# Designing a minibinder against an Ixodes ricinus protein

The target is an Ixodes ricinus protein annotated as "putative regulation of interferon-beta production", or possibly one domain of it.

Target sequence: MSGGTTYCVSGFGKGLDMRPMNFKDTVQKIRVCSLCNVIPNTVVLLPCSHSLCELCFDKCLEDGERCLLDQERLGQECVEKLTLSEEKLATWQVACWNTPYGCTFSGSSISLLDHFEKHCTFHTVCCSRCDNYVLRSDVVGHLKSGCTALLTEDGPGTSY

Starting binder sequence: NESPLREYVREFLRSVSPEEAEEQLDSLYDKLEDLAKRHGISNDTVDRIFLEAVKIIRERLAQ

The predicted pose of the binder on its target:
């Protein structure tokens, strides 16, 4: 049911950078760094047609001026750079970080931040009695009727 | 085998100015991916043909 591919973005700021997001849409392969798998704001197209983020490209230049994927020569003069606009990024739908706990949100990465911070009701906590993750909204009901702490005394329970 | 992609790029580059082509690079890539999928053409071929188009566009902009 939950398909998609997980990527981080970089260079967009606004609380998005380097937070893994599950992209439900197929992201353009050329937008993804072939070495670190991040979606950068600026991607570098190599002569061999591989794409790298600027960080990985700079490291390849420092280490021997060759693409690590196919050993082709690199140089600043031999590459093309593409910028990924916020508008284009927004066309790719992402799942909420709380999808494993029941959230069905789907929207742009920007709307994900707003949803997650302001509207999502699927945040979880670890119950200190049973060590299970429970929805924060369910903690009271969980403790009243559903939580059984492990017995830690020398005899059967005390609920009588 | 890659002819549908190269034909599309040729017509695209004829139909718009270099400035318009630069603005439409995302659309060009999306169309090339779609054509490649329909014709069983690899993503590596899409990336190569797309890079060739970008270089042509950038060369024309520099003139």

All structures and outcomes here are computed rather than measured, so read each effect on binding as a prediction.

## Side chains around the target's L45 and I30

Q: Is the binder swap L51F affinity-enhancing, affinity-reducing or neutral?

A: Neutral, by prediction, so the starting design stays. L51, on binder helix 3, rests against the target's L45, P47, S49 and E80. Phenylalanine trades S49 for L46 and V79, while binder K55 stops packing against E80. The site seems to accept a larger hydrophobic group without rewarding it.

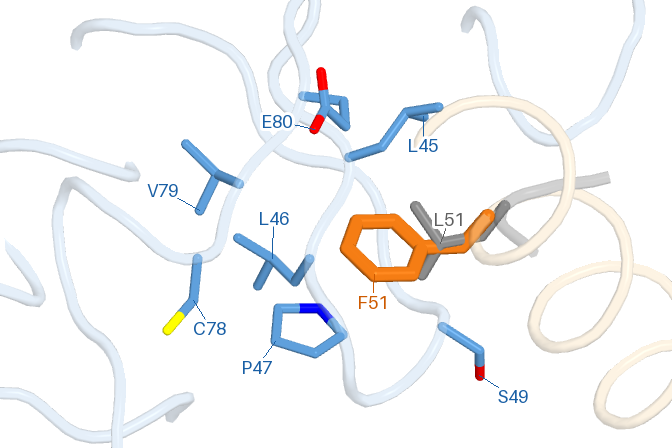
L51F, with the old side chain gray, the new one orange, and target L45, L46, P47, S49, C78, V79 and E80 blue. In every panel, a dashed line is a polar contact in that particular model; a bond that most other predictions lack is treated as absent in the text.

Q: How would binding shift if the binder took on Y29R?

A: It is predicted to stay about level, and the swap is set aside. On helix 2, Y29 lies against the target's Q28 and I30. Arginine keeps only I30, but binder E33 picks up Q28, which may compensate.

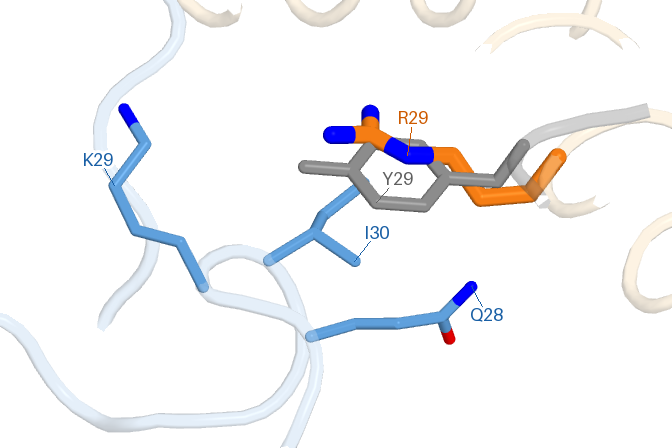
Y29R beside target Q28, K29 and I30.

Q: Can I order F50D without worrying about losing binding?

A: No, predicted binding drops sharply. F50, on helix 3, nestles among the target's I30, L45 and L82. With aspartate, the binder cannot be placed reliably on the target, probably because a small charged group is a poor partner for these hydrocarbon side chains.

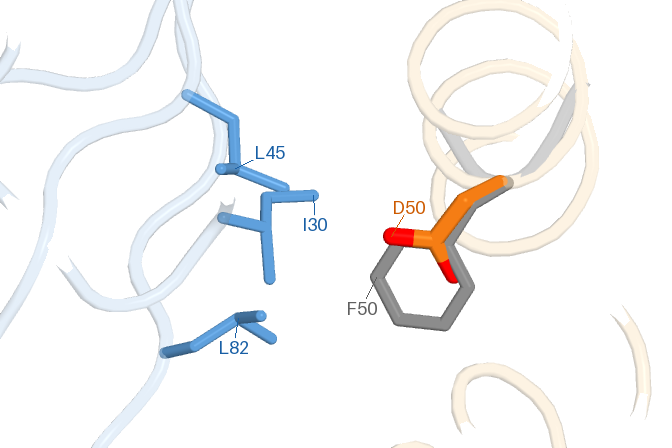
F50D laid onto the earlier design's pose, with target I30, L45 and L82.

Q: Would R48S hurt the binder's grip on the target?

A: No, modelled binding holds steady, though with no gain the swap is not kept. Arginine and serine at this helix 3 position both only graze the target's S49, so there appears to be little to lose.

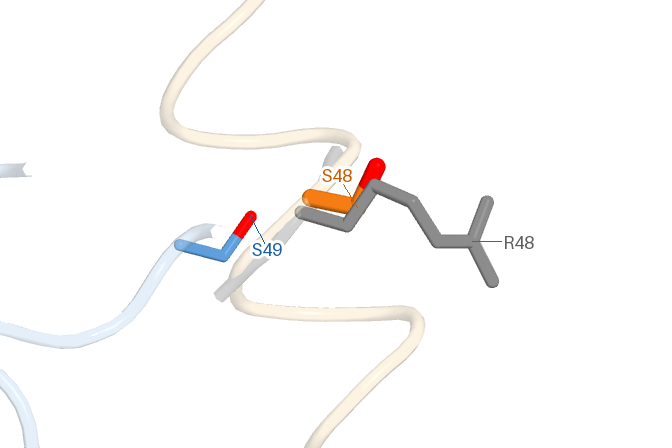
R48S near target S49.

Q: What is your best estimate: does F50S strengthen, weaken or preserve binding?

A: It weakens binding greatly, by this prediction. No dependable binding arrangement emerges once serine replaces the ring that met the target's I30, L45 and L82. Serine is uncharged, which suggests that losing hydrophobic bulk is damaging in itself.

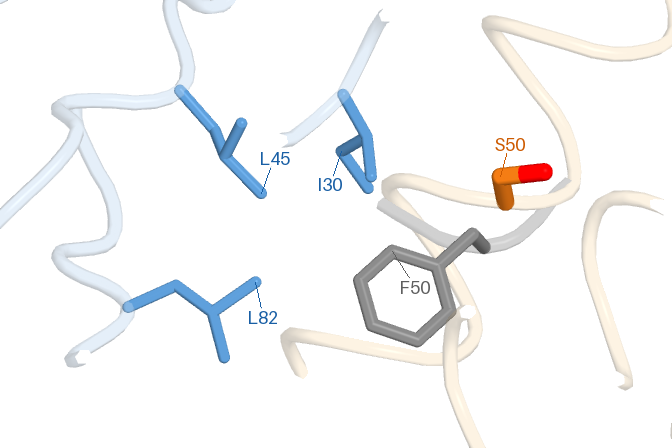
F50S with target I30, L45 and L82.

## Contacts with the target's E80 and the Q28 to R31 stretch

Q: How would you classify the effect of R58G on affinity?

A: Strongly affinity-reducing, in the prediction. R58, on helix 3, forms a salt bridge with the target's E80 and a hydrogen bond to its K81 backbone. Glycine hardly reaches E80, which also loses its packing with binder L51 and its salt bridge with binder K55. The arginine probably anchors this end of the helix.

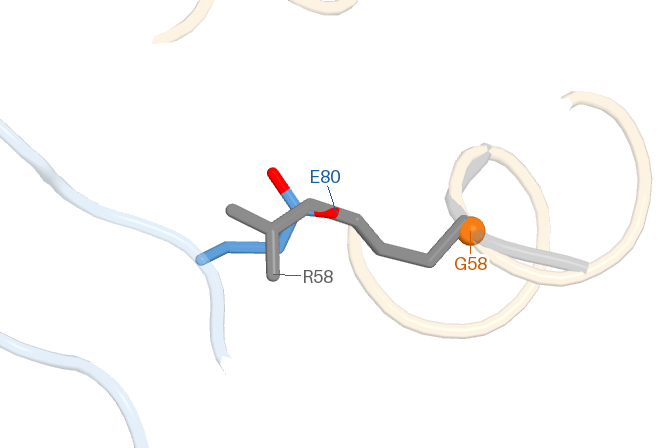
R58G near target E80, with the old binder laid onto the new pose.

Q: What would happen to binding if the binder took on Y29P?

A: It is predicted to weaken. Proline still meets the target's I30 and makes a backbone hydrogen bond to Q28, but the binder shifts. Its D26 leaves target R31 and K88, its D30 loses target Q28, and its E22 approaches the like-charged target E80. Proline may distort helix 2, and new contacts with the target's E80 and T83 apparently fall short of compensating.

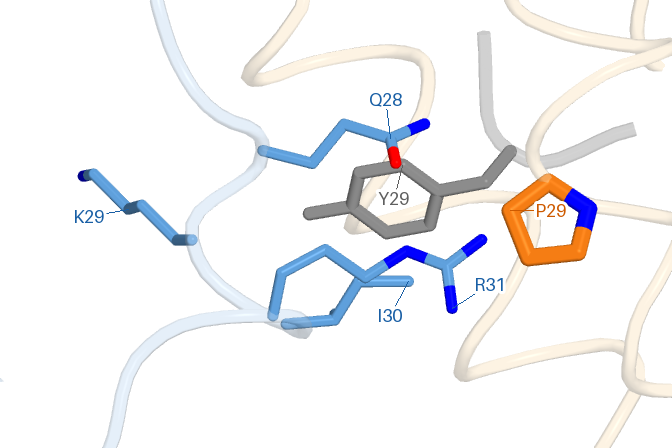
Y29P with target Q28, K29, I30 and R31.

Q: Can I order N43E without putting binding at risk?

A: Yes, predicted binding improves, and this becomes the best design so far. N43, on helix 3, only brushes the target's K29. The longer glutamate lies against that lysine and hydrogen-bonds to its backbone, while binder E33 gains a hydrogen bond to target Q28. Extra reach and a negative charge near lysine may both help.

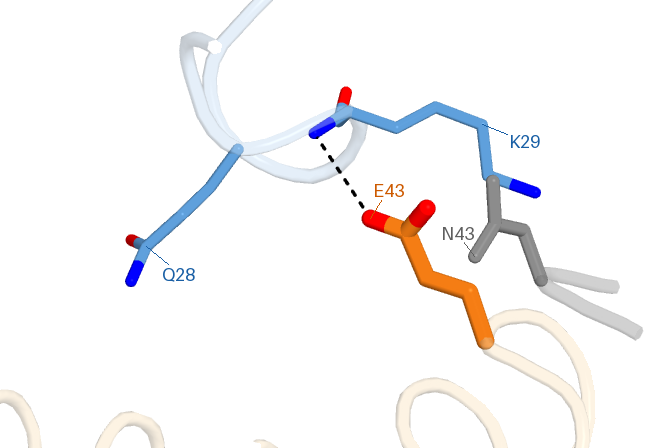
N43E beside target Q28 and K29.

## The middle of binder helix 3

Q: With N43E carried forward, would F50V hurt the binder's grip?

A: Yes, modelled binding is far weaker. Phenylalanine spans the target's I30, L45 and L82, whereas valine scarcely reaches I30. Binder E33 and E43 lose their hydrogen bonds, and binder D47 comes away from I30. Being hydrophobic is apparently not enough here without size.

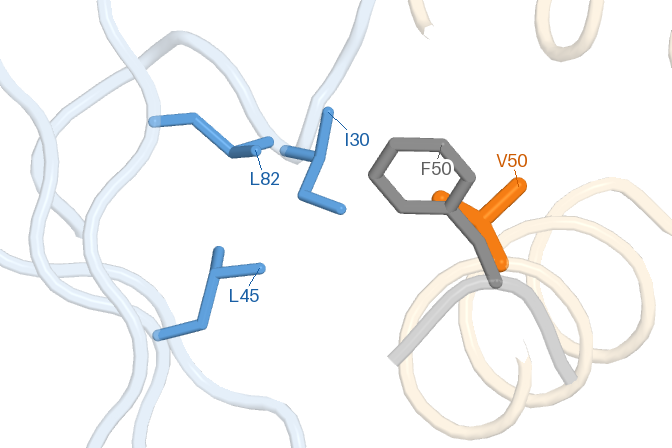
F50V with target I30, L45 and L82.

Q: By your best estimate, does R48Y strengthen, weaken or preserve binding?

A: It preserves binding, as computed, and R48 stays. Where arginine skims the target's S49, tyrosine leans on C48 and S49 and hydrogen-bonds to the C48 backbone. Binder D26 also gains a backbone hydrogen bond to target Q28. However, the binder's E33 and E43 hydrogen bonds and its D47 packing disappear, so gains and losses may cancel.

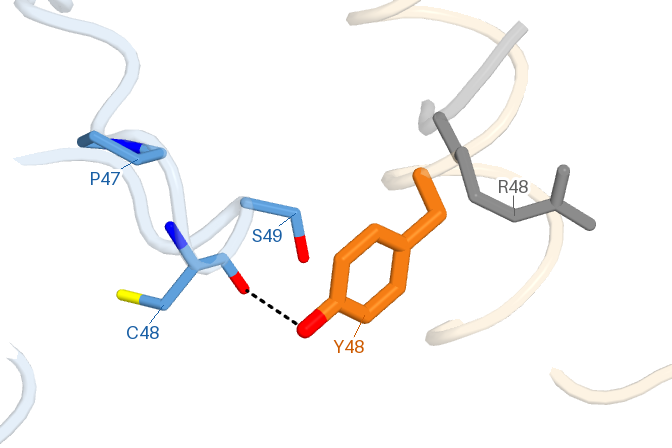
R48Y beside target P47, C48 and S49.

## The binder's aspartates on helices 2 and 3

Q: Is D26K affinity-enhancing, affinity-reducing or neutral?

A: It is predicted to reduce affinity severely. D26, on helix 2, forms a salt bridge with the target's R31 and rests against its K88. With lysine, no convincing complex emerges. A likely cause is repulsion, since the swap brings a positive charge to an already positive patch.

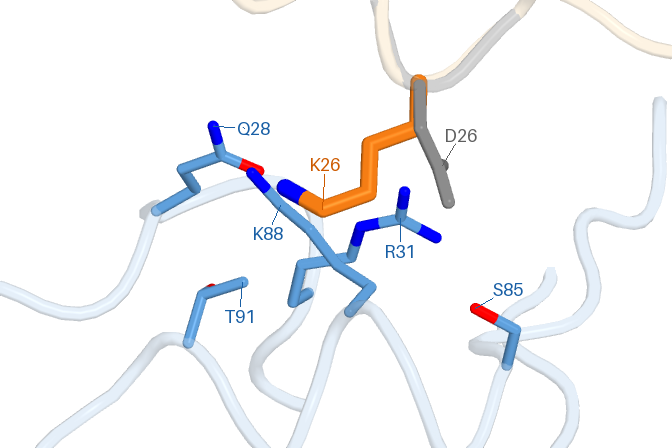
D26K laid onto the earlier design's pose, with target Q28, R31, S85, K88 and T91.

Q: How would binding shift with D30V?

A: It is expected to weaken greatly. D30, a turn further along helix 2, has a hydrogen bond to the target's Q28 and a salt bridge with its K88. Valine makes neither, and the hydrogen bonds from binder E33 and E43 also go. A branched, nonpolar residue may suit neither this polar site nor the helix.

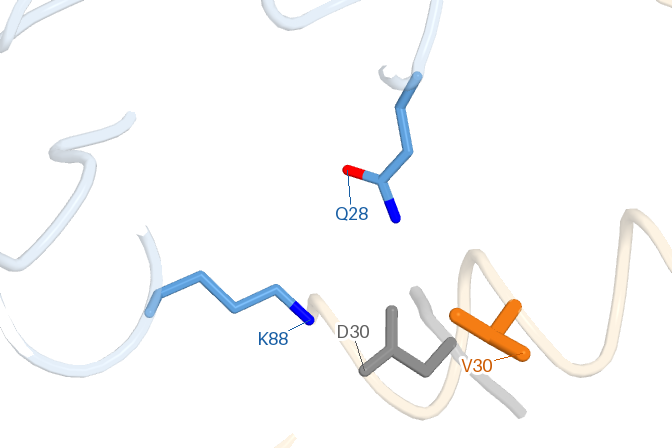
D30V near target Q28 and K88.

Q: Can I order D47A without worrying about losing binding?

A: Yes, computed binding improves, making N43E plus D47A the best design so far. D47, on helix 3, pairs with the target's K29 and touches its I30. Alanine gives up both and settles against target S49, as do binder D44 and R48, while the E33 and E43 hydrogen bonds are lost. Perhaps the small side chain lets the helix sit closer to S49, or avoids burying a charge beside I30. A salt bridge is not always worth keeping.

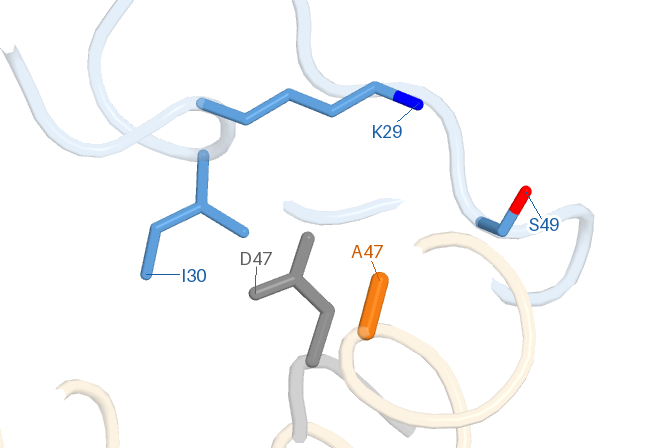
D47A with target K29, I30 and S49.

Q: Would adding D34E to those two swaps hurt the binder's grip?

A: No, predicted binding holds steady, and the swap is not adopted. Neither acid makes lasting contact with the target from this helix 2 position. The salt bridge from binder D30 to target K88 drops out at no evident cost.

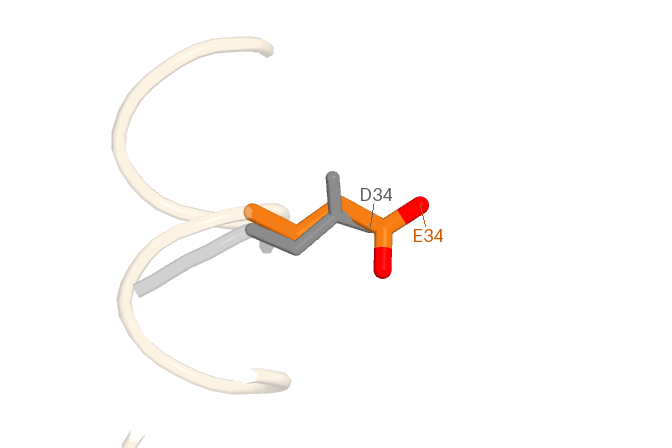
D34E, with no target residue close enough to be drawn.

## The binder's contact helices and its N-terminus

Q: Does L51F strengthen, weaken or preserve binding once N43E and D47A are present?

A: It preserves binding, by this prediction, so leucine stays. Phenylalanine keeps the target's L45, P47 and E80 and adds L46 and V79. Binder K55 exchanges its hydrogen bond to target C78 for a salt bridge with E80, binder R58 packs against E80, and binder D44 stops packing against target S49. A wider footprint again brings no clear benefit.

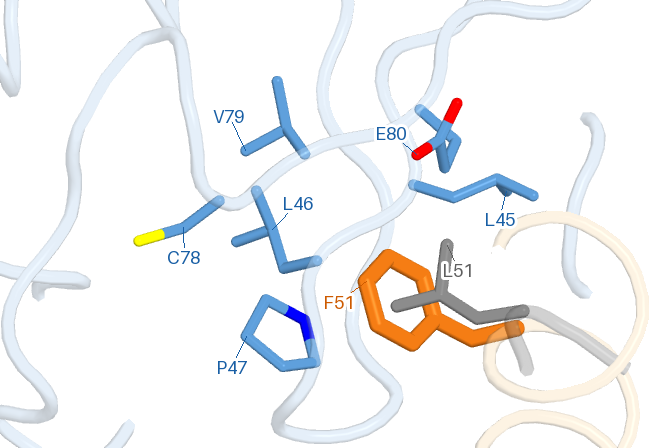
L51F with target L45, L46, P47, C78, V79 and E80.

Q: How would you classify the effect of N1S on affinity?

A: Neutral, as modelled, and it is not carried forward. The binder's first residue sits in a loop, where neither asparagine nor serine steadily engages the target. Binder D30 loses its salt bridge to target K88, which no contact at the swapped site explains.

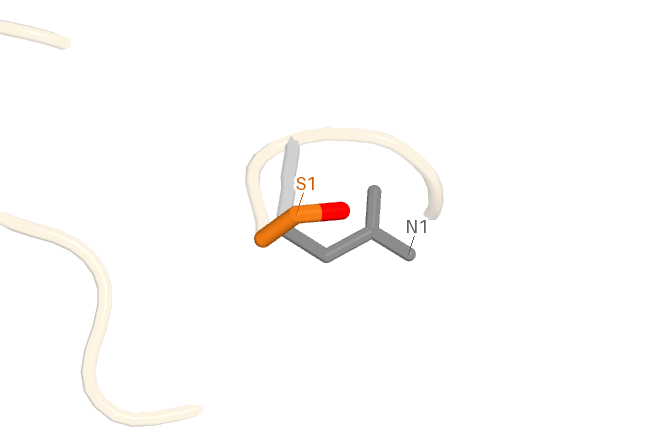
N1S, with no target residue near enough to show.

Q: What would happen to binding if the binder took on D30K?

A: It is expected to change little, so D30 stays. Lysine gives up the bonds to the target's Q28 and K88 and only grazes Q28, but binder D26 gains a salt bridge with K88. Lost aspartate contacts alone therefore seem unlikely to explain D30V. Lysine is polar and more comfortable in a helix than valine, though the comparison is imperfect because only this design includes D47A.

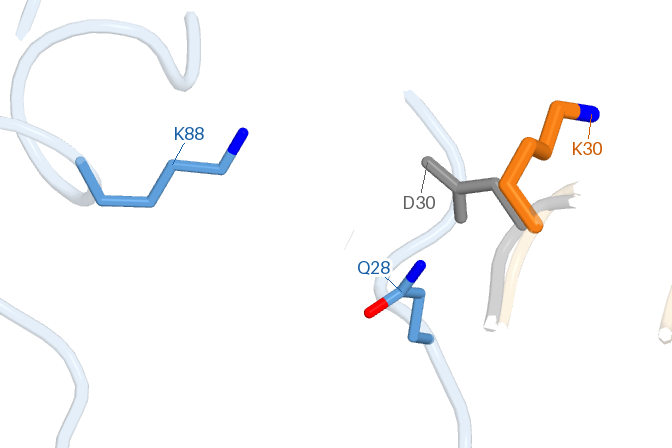
D30K near target Q28 and K88.

Q: Can I order L51I without putting binding at risk?

A: No, predicted binding drops. Leucine meets the target's L45, P47 and E80, while isoleucine meets I30, L45 and S49. Target L45 gains binder V54 but loses F50, and binder D44 and A47 no longer pack against S49. Branching next to the backbone probably disturbs how helix 3 sits, a problem that leucine and phenylalanine avoid.

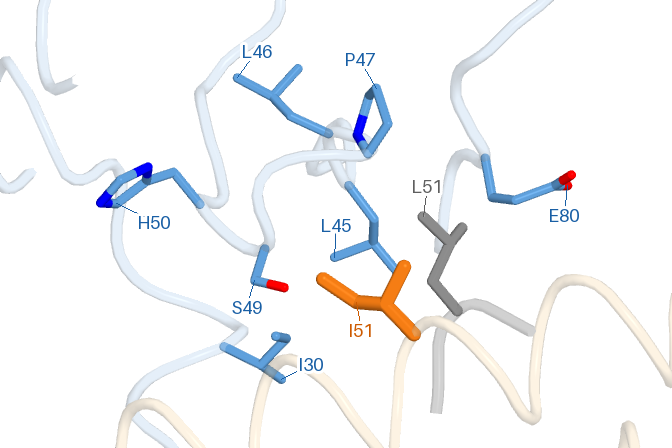
L51I among target I30, L45, L46, P47, S49, H50 and E80.

Q: Would E2D hurt the binder's grip on the target?

A: No, computed binding is about the same, and the best design so far stands. This helix 1 position has no persistent target contact with either acid. The salt bridge between binder D30 and target K88 again vanishes without apparent penalty.

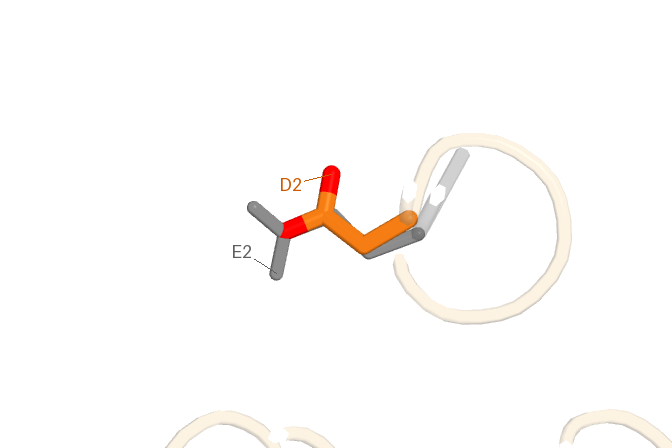
E2D, with no target residue within drawing range.

## What this target wants from a binder

The best design overall carries N43E and D47A. It is predicted to bind far better than the start, with a confidently modelled interface.

Final binder sequence: NESPLREYVREFLRSVSPEEAEEQLDSLYDKLEDLAKRHGISEDTVARIFLEAVKIIRERLAQ

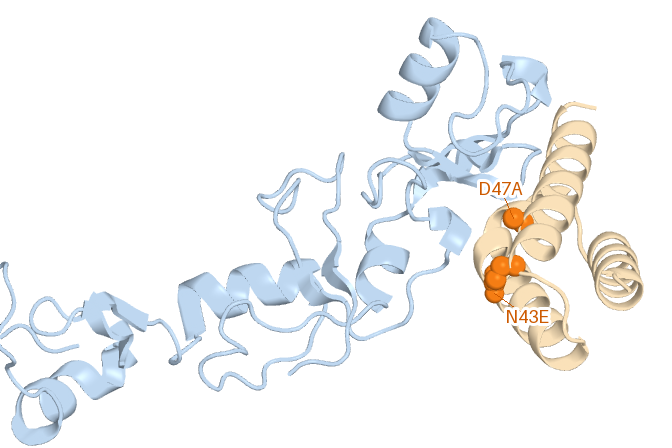
The whole final complex, with the target pale blue, the binder pale orange, and the side chains changed by N43E and D47A as orange spheres.

The predictions favor a large hydrophobic side chain at binder position 50, where phenylalanine covers the target's I30, L45 and L82. Beside it, position 51 takes leucine or phenylalanine. Complementary charges flank this core: binder D26 faces target R31 and K88, and binder R58 holds target E80 and the K81 backbone.

On binder helix 3, they also favor glutamate at 43, next to target K29, and a small alanine at 47, against target S49. Binder position 30 appears to want a polar residue, although its salt bridge looks dispensable. Position 29 accepts tyrosine or arginine, and positions 1, 2, 34 and 48 tolerate the swaps tried.

The predictions argue against small residues at binder position 50, a positive charge at 26, glycine at 58, proline at 29, valine at 30 and isoleucine at 51.